# Nanobody replacements against the putative hydrolase YfiT

A tryptophan on a loop, near a cluster of histidines, marks the site considered here on YfiT, a putative metal-dependent hydrolase from Planctomycetota. Every complex is a model, and every outcome is a prediction drawn from it rather than a measurement.

Target: MDRALIDAYESAPAKLRAAAAGLTREELTARPGPGAWSILEVVSHIADSDAISIDRMKRIVTEDNPPLLYANETAYVARLFTHDQDLEDALTLLEVGRRQWARVLRRLPDDAFTRTGTHNRRGTVTLGMLVGDYIAHIDEHLTFIHGKRANLGKPV

Starting nanobody: QVQLVESGGGLVQPGGSLRLSCAASGFTISNRALTWVRQAPGKGPEWIADIFVDGSIYRDDSTKGRFTISRDNAKNTLYLQMTSLKPEDTALYYCTAPKEHSLDSDIELAYRGPGTQVTVSS

Here is the predicted structure of the unmutated complex.
């Protein structure tokens, strides 16, 4: 794995913070249409997904090929009162979680990034694949957030 | 090339039954977790049920006794059997499949169909 990806992993939450800045509560909770989340729902989803990912990565490092269970993150958004949540709390959790984990990732030997877990939907994944996947996860959602901002008349 | 196309929706009276279908193309459904989701007007997307590669099923408690998810691997089709339908089941129903590198549910980053409307009304 290219170790420059650890810096990209740690710095990615700042892009999400910037993309969600300067919006009113009404703008943060606006859903643009069927099958689409509000910006607050997306940020909350990313924070939840990231907490799950860090637990998975810790287990891959500390156990031999652990089972990784599918997470119904759509149900988290739907059932955990997401529009009552605080944007700053979600962003802070994401930033601190990745900062702390990145310190560990930088100390790991190169062969640690080939260690595996078995996901009950995807099959075999490596630590290195997860680092890349969670960088991409933020970047992919940023595209949708930029579209939502444009629809609100407040492009980034 | 990945497509999901839902069918089987319509207008039904309270207490009625419907079977929804989700025909998949461009991938083999036995190789991915598949999900039914619904969305009522003015509300966010709501998870209903998953079926996983190993055949295990997870269902939302509020519809668990009335809705049954299944698949037919030979037809590459996912199903939702709905019984004892109520007005609050009125929604757009659609299926989702994860992209190749997705681990978990993410309604914005999944392949999904256009949905089929279910309306439960007298």
């Amino acid at each position: 794995m290219d170790r420059a990806l650890i810096d990209a992993y740690e710095s990615a939450p700042a892009k999400l913070r910037a993309a969600a800045a300067g919006l009113t509560r009404e703008e943060l909770t606006a859903r643009p249409g069927p099958g689409a989340w509000s910006i607050l729902e997306v940020v909350s989803h990313i924070a939840d997904s990231d907490a799950i990912s860090i637990d998975r990565m810790k287990r891959i490092v500390t156990e031999d090929n652990p089972p990784l269970l599918y997470a119904n993150e759509t149900a988290y958004v739907a059932r955990l009162f997401t529009h009552d949540q605080d944007l700053e709390d979600a962003l802070t959790l994401l930033e601190v979680g990745r900062r702390q984990w990145a310190r560990v990732l930088r100390r790991l030997p190169d062969d640690a990034f080939t260690r595996t877990g078995t996901h009950n939907r995807r099959g075999t994944v490596t630590l290195g694949m997860l680092v890349g996947d969670y960088i991409a996860h933020i970047d992919e959602h940023l595209t949708f957030i930029h579209g939502k901002r444009a629809n609100l008349g407040k492009p980034v | 090339q990945v497509q999901l196309v839902e069918s089987g929706g319509g207008l039904v009276q309270p207490g009625g039954s419907l079977r929804l279908s989700c025909a998949a193309s461009g991938f083999t459904i036995s190789n991915r977790a598949l999900t039914w989701v619904r969305q009522a007007p003015g509300k966010g997307p709501e998870w209903i049920a998953d079926i996983f590669v190993d055949g295990s099923i997870y269902r939302d408690d509020s519809t668990k006794g009335r809705f049954t998810i299944s698949r037919d691997n030979a037809k590459n089709t996912l199903y939702l059997q709905m019984t004892s339908l109520k007005p609050e089941d009125t929604a757009l129903y659609y299926c989702t499949a994860p992209k190749e590198h997705s681990l978990d549910s993410d309604i914005e980053l999944a392949y999904r169909g256009p949905g089929t409307q279910v309306t439960v009304s007298s």

Each variant is made from the template, the best nanobody so far. Replaced residues always belong to the binder.

## Isoleucine 29 to valine

Ile29 in CDR1 has no lasting target contact. What does trimming it do?

Prediction: The variant ranks better and becomes the template. Val29 makes no lasting contact either, so the effect is presumably indirect. Binder Trp47 gains packing against target Thr74, while binder Arg112 loses it against target Gly35.

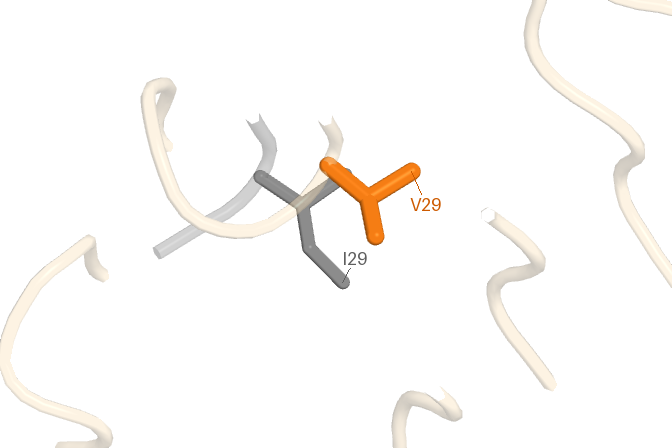
Isoleucine 29 to valine, old side chain gray and new orange; target residues, otherwise blue, are too distant to appear. Dashes in these pictures mark polar contacts in a single prediction; the text counts only contacts that most of the models share.

## Aspartate 50 to tryptophan, aspartate 106 to threonine

Asp50 in CDR2 hydrogen-bonds to target Tyr70, and Asp106 in CDR3 to target His45, His137 and His141. How do neutral replacements fare?

Prediction: They are expected to hurt greatly, and the template stays. The nanobody cannot be placed reliably. Lost histidine bonds or tryptophan's bulk could be responsible.

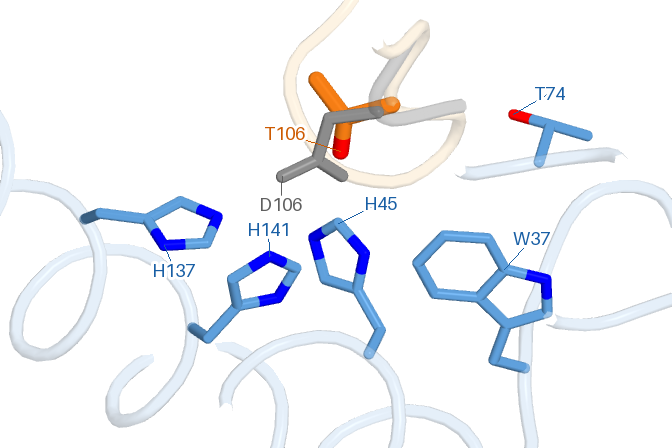
Aspartate 106 to threonine, overlaid on the template's pose, near target His45, His137 and His141.

## Tyrosine 58 to asparagine, lysine 99 to arginine

Tyr58 in CDR2 grazes target Asn120, and Lys99 in CDR3 grazes target Arg122. What follows from replacing both?

Prediction: The pair is predicted to improve binding and is carried forward. Asn58 only brushes target Tyr70, and Arg99 target Phe144. The benefit may be indirect: although some contacts disappear, binder Phe52 and Ser56 now engage target Arg121, and the binder's Ile107 backbone bonds to target Thr74.

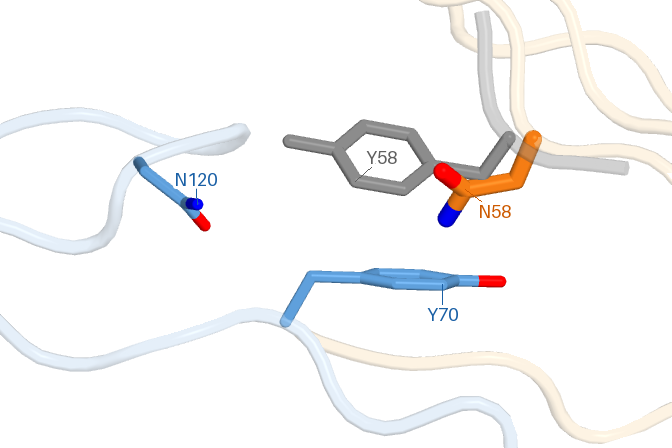
Tyrosine 58 to asparagine, with target Tyr70 and Asn120.

## Serine 105 to arginine

Ser105 in CDR3 hydrogen-bonds along the target from Ala71 to Thr74. Does a long, positive side chain suit this stretch?

Prediction: It ranks far worse, so serine stays. Arg105 bonds to target Tyr70 and makes backbone bonds along the stretch, but loses the bond to target Asn72. Its length or charge may be hard to accommodate.

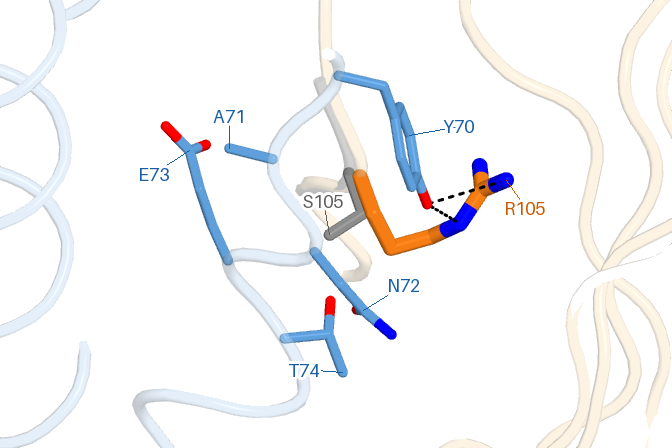
Serine 105 to arginine, along target Tyr70 through Thr74.

## Isoleucine 107 to proline, leucine 109 to phenylalanine

In CDR3, Ile107 rests on target Trp37 and Thr74, and Leu109 on target Glu140, His141 and Phe144. How do rings compare?

Prediction: The variant is far inferior by the score and is dropped. Pro107 keeps Trp37 but loses both packing and a backbone bond with Thr74, while Phe109 adds target His137. Proline's missing amide hydrogen is a plausible cause, though neither replacement is tested alone.

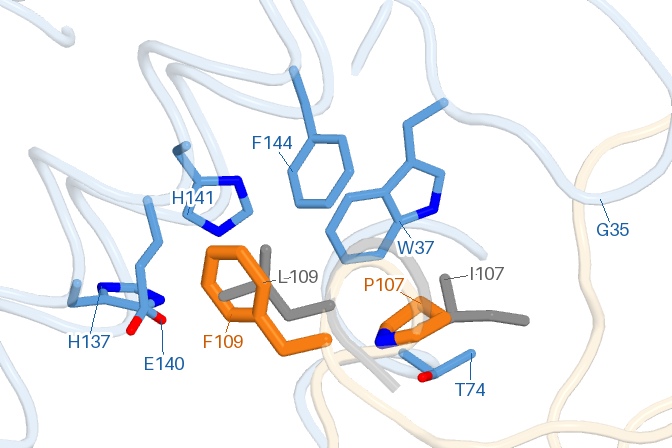
Isoleucine 107 to proline and leucine 109 to phenylalanine, with target Trp37, Thr74 and Phe144.

## Aspartate 50 to glutamate, arginine 99 to proline

Asp50 now only skims target Tyr70 and Asn72, as Arg99 does target Phe144. What do a longer acid and a stiffer loop bring?

Prediction: Together they are predicted to impair binding severely, leaving the template unchanged. Glu50 bonds to Tyr70, Pro99 has no stable contact, and binder Ser56 releases target Arg121. Proline may distort CDR3.

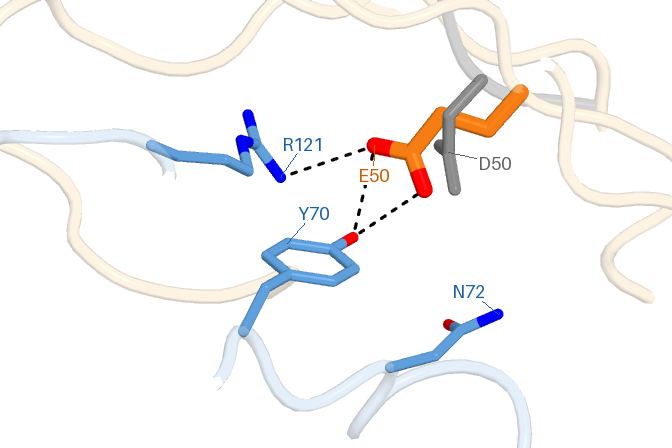
Aspartate 50 to glutamate, with target Tyr70, Asn72 and Arg121.

## Serine 102 to tyrosine, aspartate 104 to serine

In CDR3, Ser102 lightly touches target Arg122. Asp104 forms a salt bridge with target Arg56 but lies near the like charge of target Glu73. What happens when both change?

Prediction: The ranking is about level, and the template stays. Tyr102 leans on target Arg121, and Ser104 hydrogen-bonds to Arg56 and Glu73. Reduced repulsion and new contacts may offset the lost bridge.

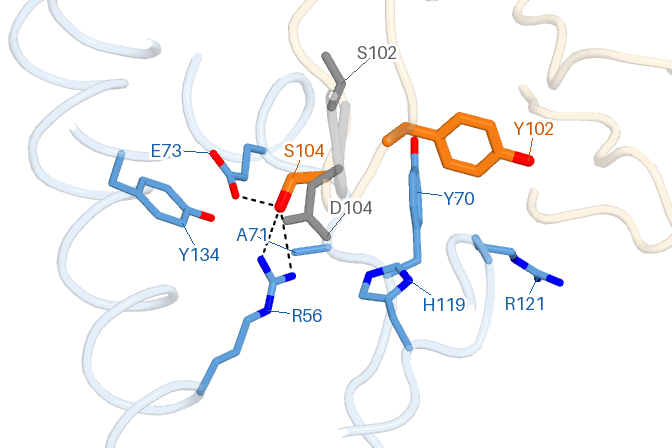
Serine 102 to tyrosine and aspartate 104 to serine, with target Arg56, Glu73 and Arg121.

## Serine 102 to tyrosine, glutamate 108 to methionine

Ser102 makes little contact, whereas Glu108 in CDR3 lies against target Trp37, Val42 and His141 and pairs with target Lys148. How does this combination fare?

Prediction: It ranks much worse and is set aside. Tyr102 now meets target His137 and Glu140. Met108 still packs but forms no salt bridge. Since the previous variant tolerates Tyr102, the lost charge is the likelier cause.

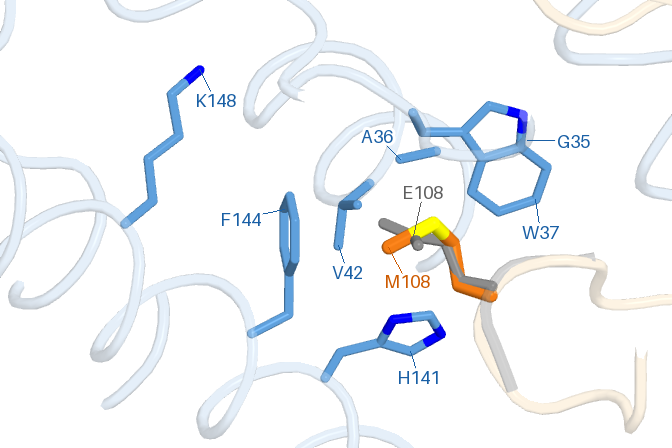
Glutamate 108 to methionine, with target Trp37, His141 and Lys148.

## Arginine 99 to histidine, glutamate 108 to aspartate

Arg99 scarcely reaches target Phe144, and Glu108 bridges to target Lys148. What do shorter side chains do?

Prediction: Expected binding hardly changes, so the template is retained. His99 has no persistent contact. Asp108 keeps Lys148 and target Trp37, suggesting that charge matters more than length here.

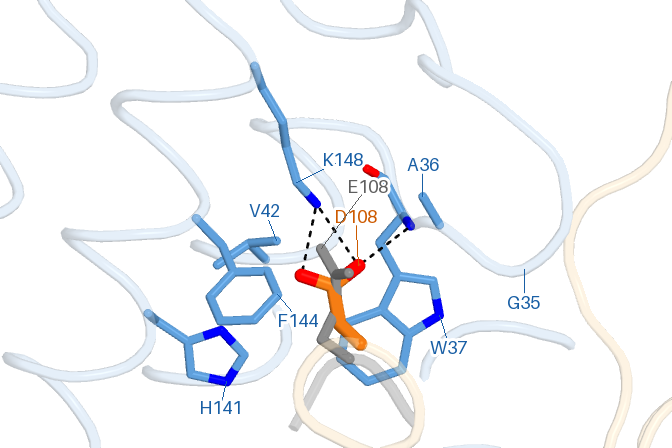
Glutamate 108 to aspartate, with target Trp37 and Lys148.

## Aspartate 50 to phenylalanine, aspartate 106 to serine

Asp50 sits loosely by target Tyr70, while Asp106 bonds to the target's histidine cluster. Do an aromatic ring and a small hydroxyl suit them?

Prediction: By the score this variant is greatly inferior, and it is discarded. No dependable pose emerges. Serine probably cannot replace a carboxylate among the histidines, but position 50 again changes too.

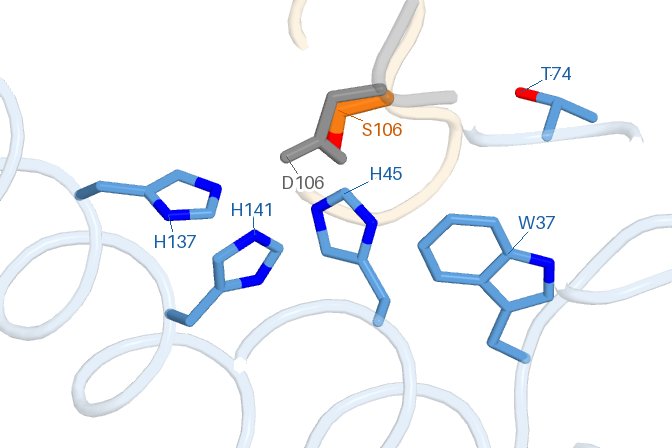
Aspartate 106 to serine, with target His45, His137 and His141.

## Aspartate 50 to isoleucine, leucine 103 to alanine

Asp50 borders target Tyr70, and Leu103 in CDR3 nestles against target His119 and Arg122. What if one turns nonpolar and the other shrinks?

Prediction: This is expected to hurt badly and is not kept. The nanobody's placement is uncertain. Lost leucine packing, lost polarity at position 50, or both may contribute.

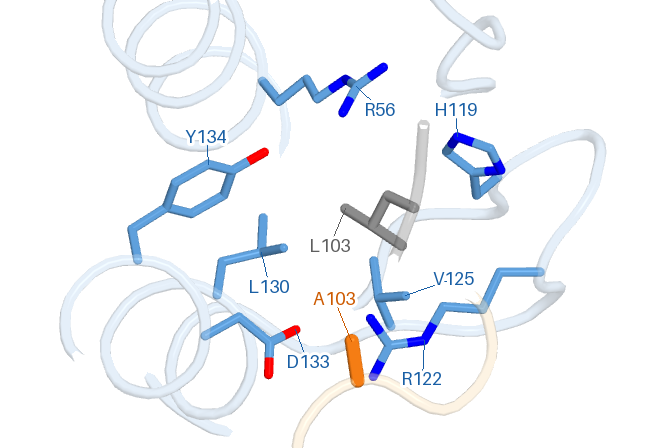
Leucine 103 to alanine, overlaid on the template's pose, with target His119 and Arg122.

## Aspartate 50 to glutamate, serine 105 to leucine

Asp50 skims target Tyr70 and Asn72, and Ser105 bonds along target Ala71 to Thr74. How does enlarging both turn out?

Prediction: The variant is superior by the score and becomes the template. Glu50 bonds to Tyr70, while Leu105 covers Tyr70, Asn72 and Thr74 and maintains backbone pairing. Leucine may supply nonpolar surface of a suitable size, though neither replacement is isolated. Glu50's presence here points to Pro99 as the earlier liability.

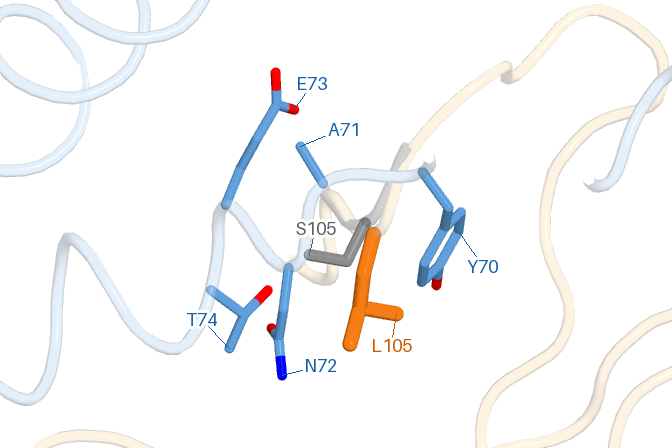
Serine 105 to leucine, with target Tyr70, Asn72 and Thr74.

## Leucine 103 to histidine

Leu103 still rests against target His119 and Arg122. How does a polar ring do there?

Prediction: Histidine is predicted to impair binding sharply, so leucine remains. His103 adds packing against target Leu130, Asp133 and Tyr134, and bonds to Arg122 and Asp133. Burying a polar ring may cost more than those bonds repay.

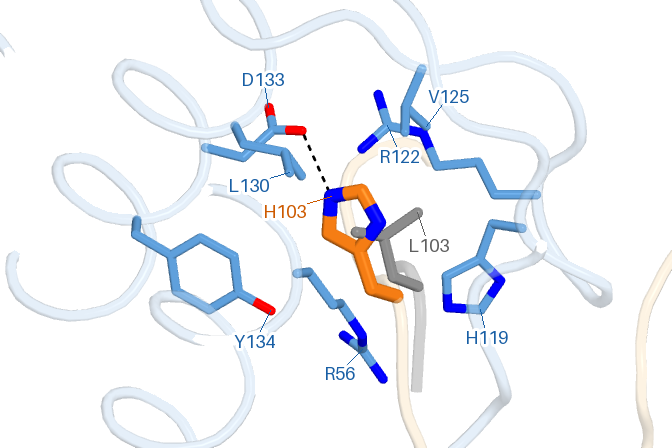
Leucine 103 to histidine, with target His119, Arg122 and Asp133.

## Proline 98 to tyrosine

Pro98 in CDR3 has no sustained target contact in this template. What does a side chain with more reach do?

Prediction: The variant ranks far worse and is dropped. Tyr98 bonds to target Tyr70, while binder Asp106 loses its packing against target Trp37. Proline may be holding the loop in shape.

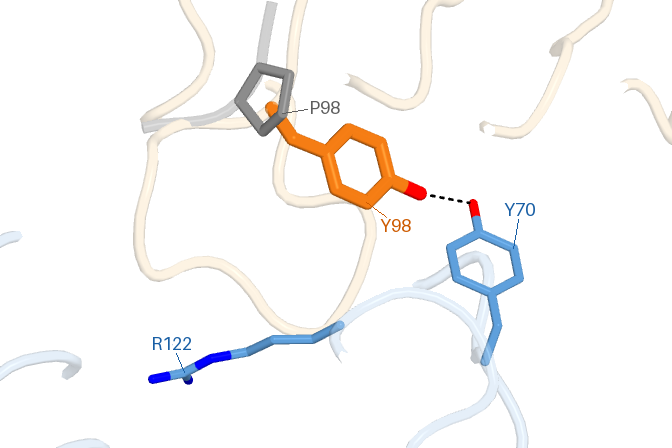
Proline 98 to tyrosine, with target Tyr70 and Arg122.

## Leucine 105 to tryptophan

Leu105 covers target Tyr70, Asn72 and Thr74. How does a larger hydrophobic residue compare?

Prediction: Tryptophan is expected to hurt substantially and is not adopted. It keeps those contacts and adds target Arg121, but the binder framework loses interactions with target Gly35, Trp37 and Arg79. Its bulk may shift the whole nanobody.

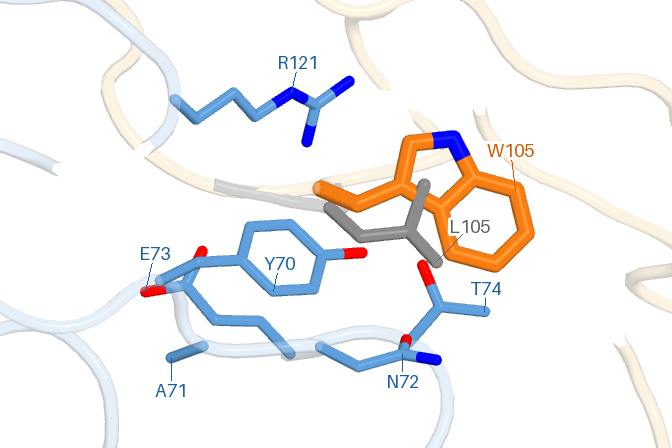
Leucine 105 to tryptophan, with target Tyr70, Thr74 and Arg121.

## The final design and what the target favors

The best design comes from the variant pairing aspartate 50 to glutamate with serine 105 to leucine. It also carries Val29, Asn58 and Arg99, ranks far better than the start, and has a confidently modelled interface.

Final nanobody: QVQLVESGGGLVQPGGSLRLSCAASGFTVSNRALTWVRQAPGKGPEWIAEIFVDGSINRDDSTKGRFTISRDNAKNTLYLQMTSLKPEDTALYYCTAPREHSLDLDIELAYRGPGTQVTVSS

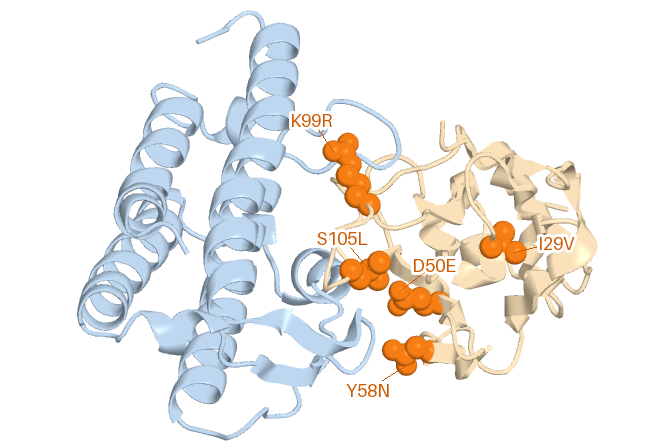
The final complex, target pale blue and binder pale orange, with replaced side chains as orange spheres.

The predictions favor an interface carried by binder positions 103 to 109. Leucine suits 103 and 105, and Ile107 and Leu109 supply further nonpolar packing. Position 108 appears to need an acid, of either length, for target Lys148. Asp106 is worth keeping against the target's histidines, although it is never replaced alone, while 104 tolerates serine alongside Tyr102. Outside CDR3, Glu50 engages target Tyr70, and the framework rests against the target's Trp37 loop.

The predictions disfavor arginine or tryptophan at 105, histidine at 103 and tyrosine at 98. Paired replacements also caution against nonpolar residues at 50 and prolines at 99 or 107. Added contacts alone are a poor guide, since several variants gain them and still rank far worse.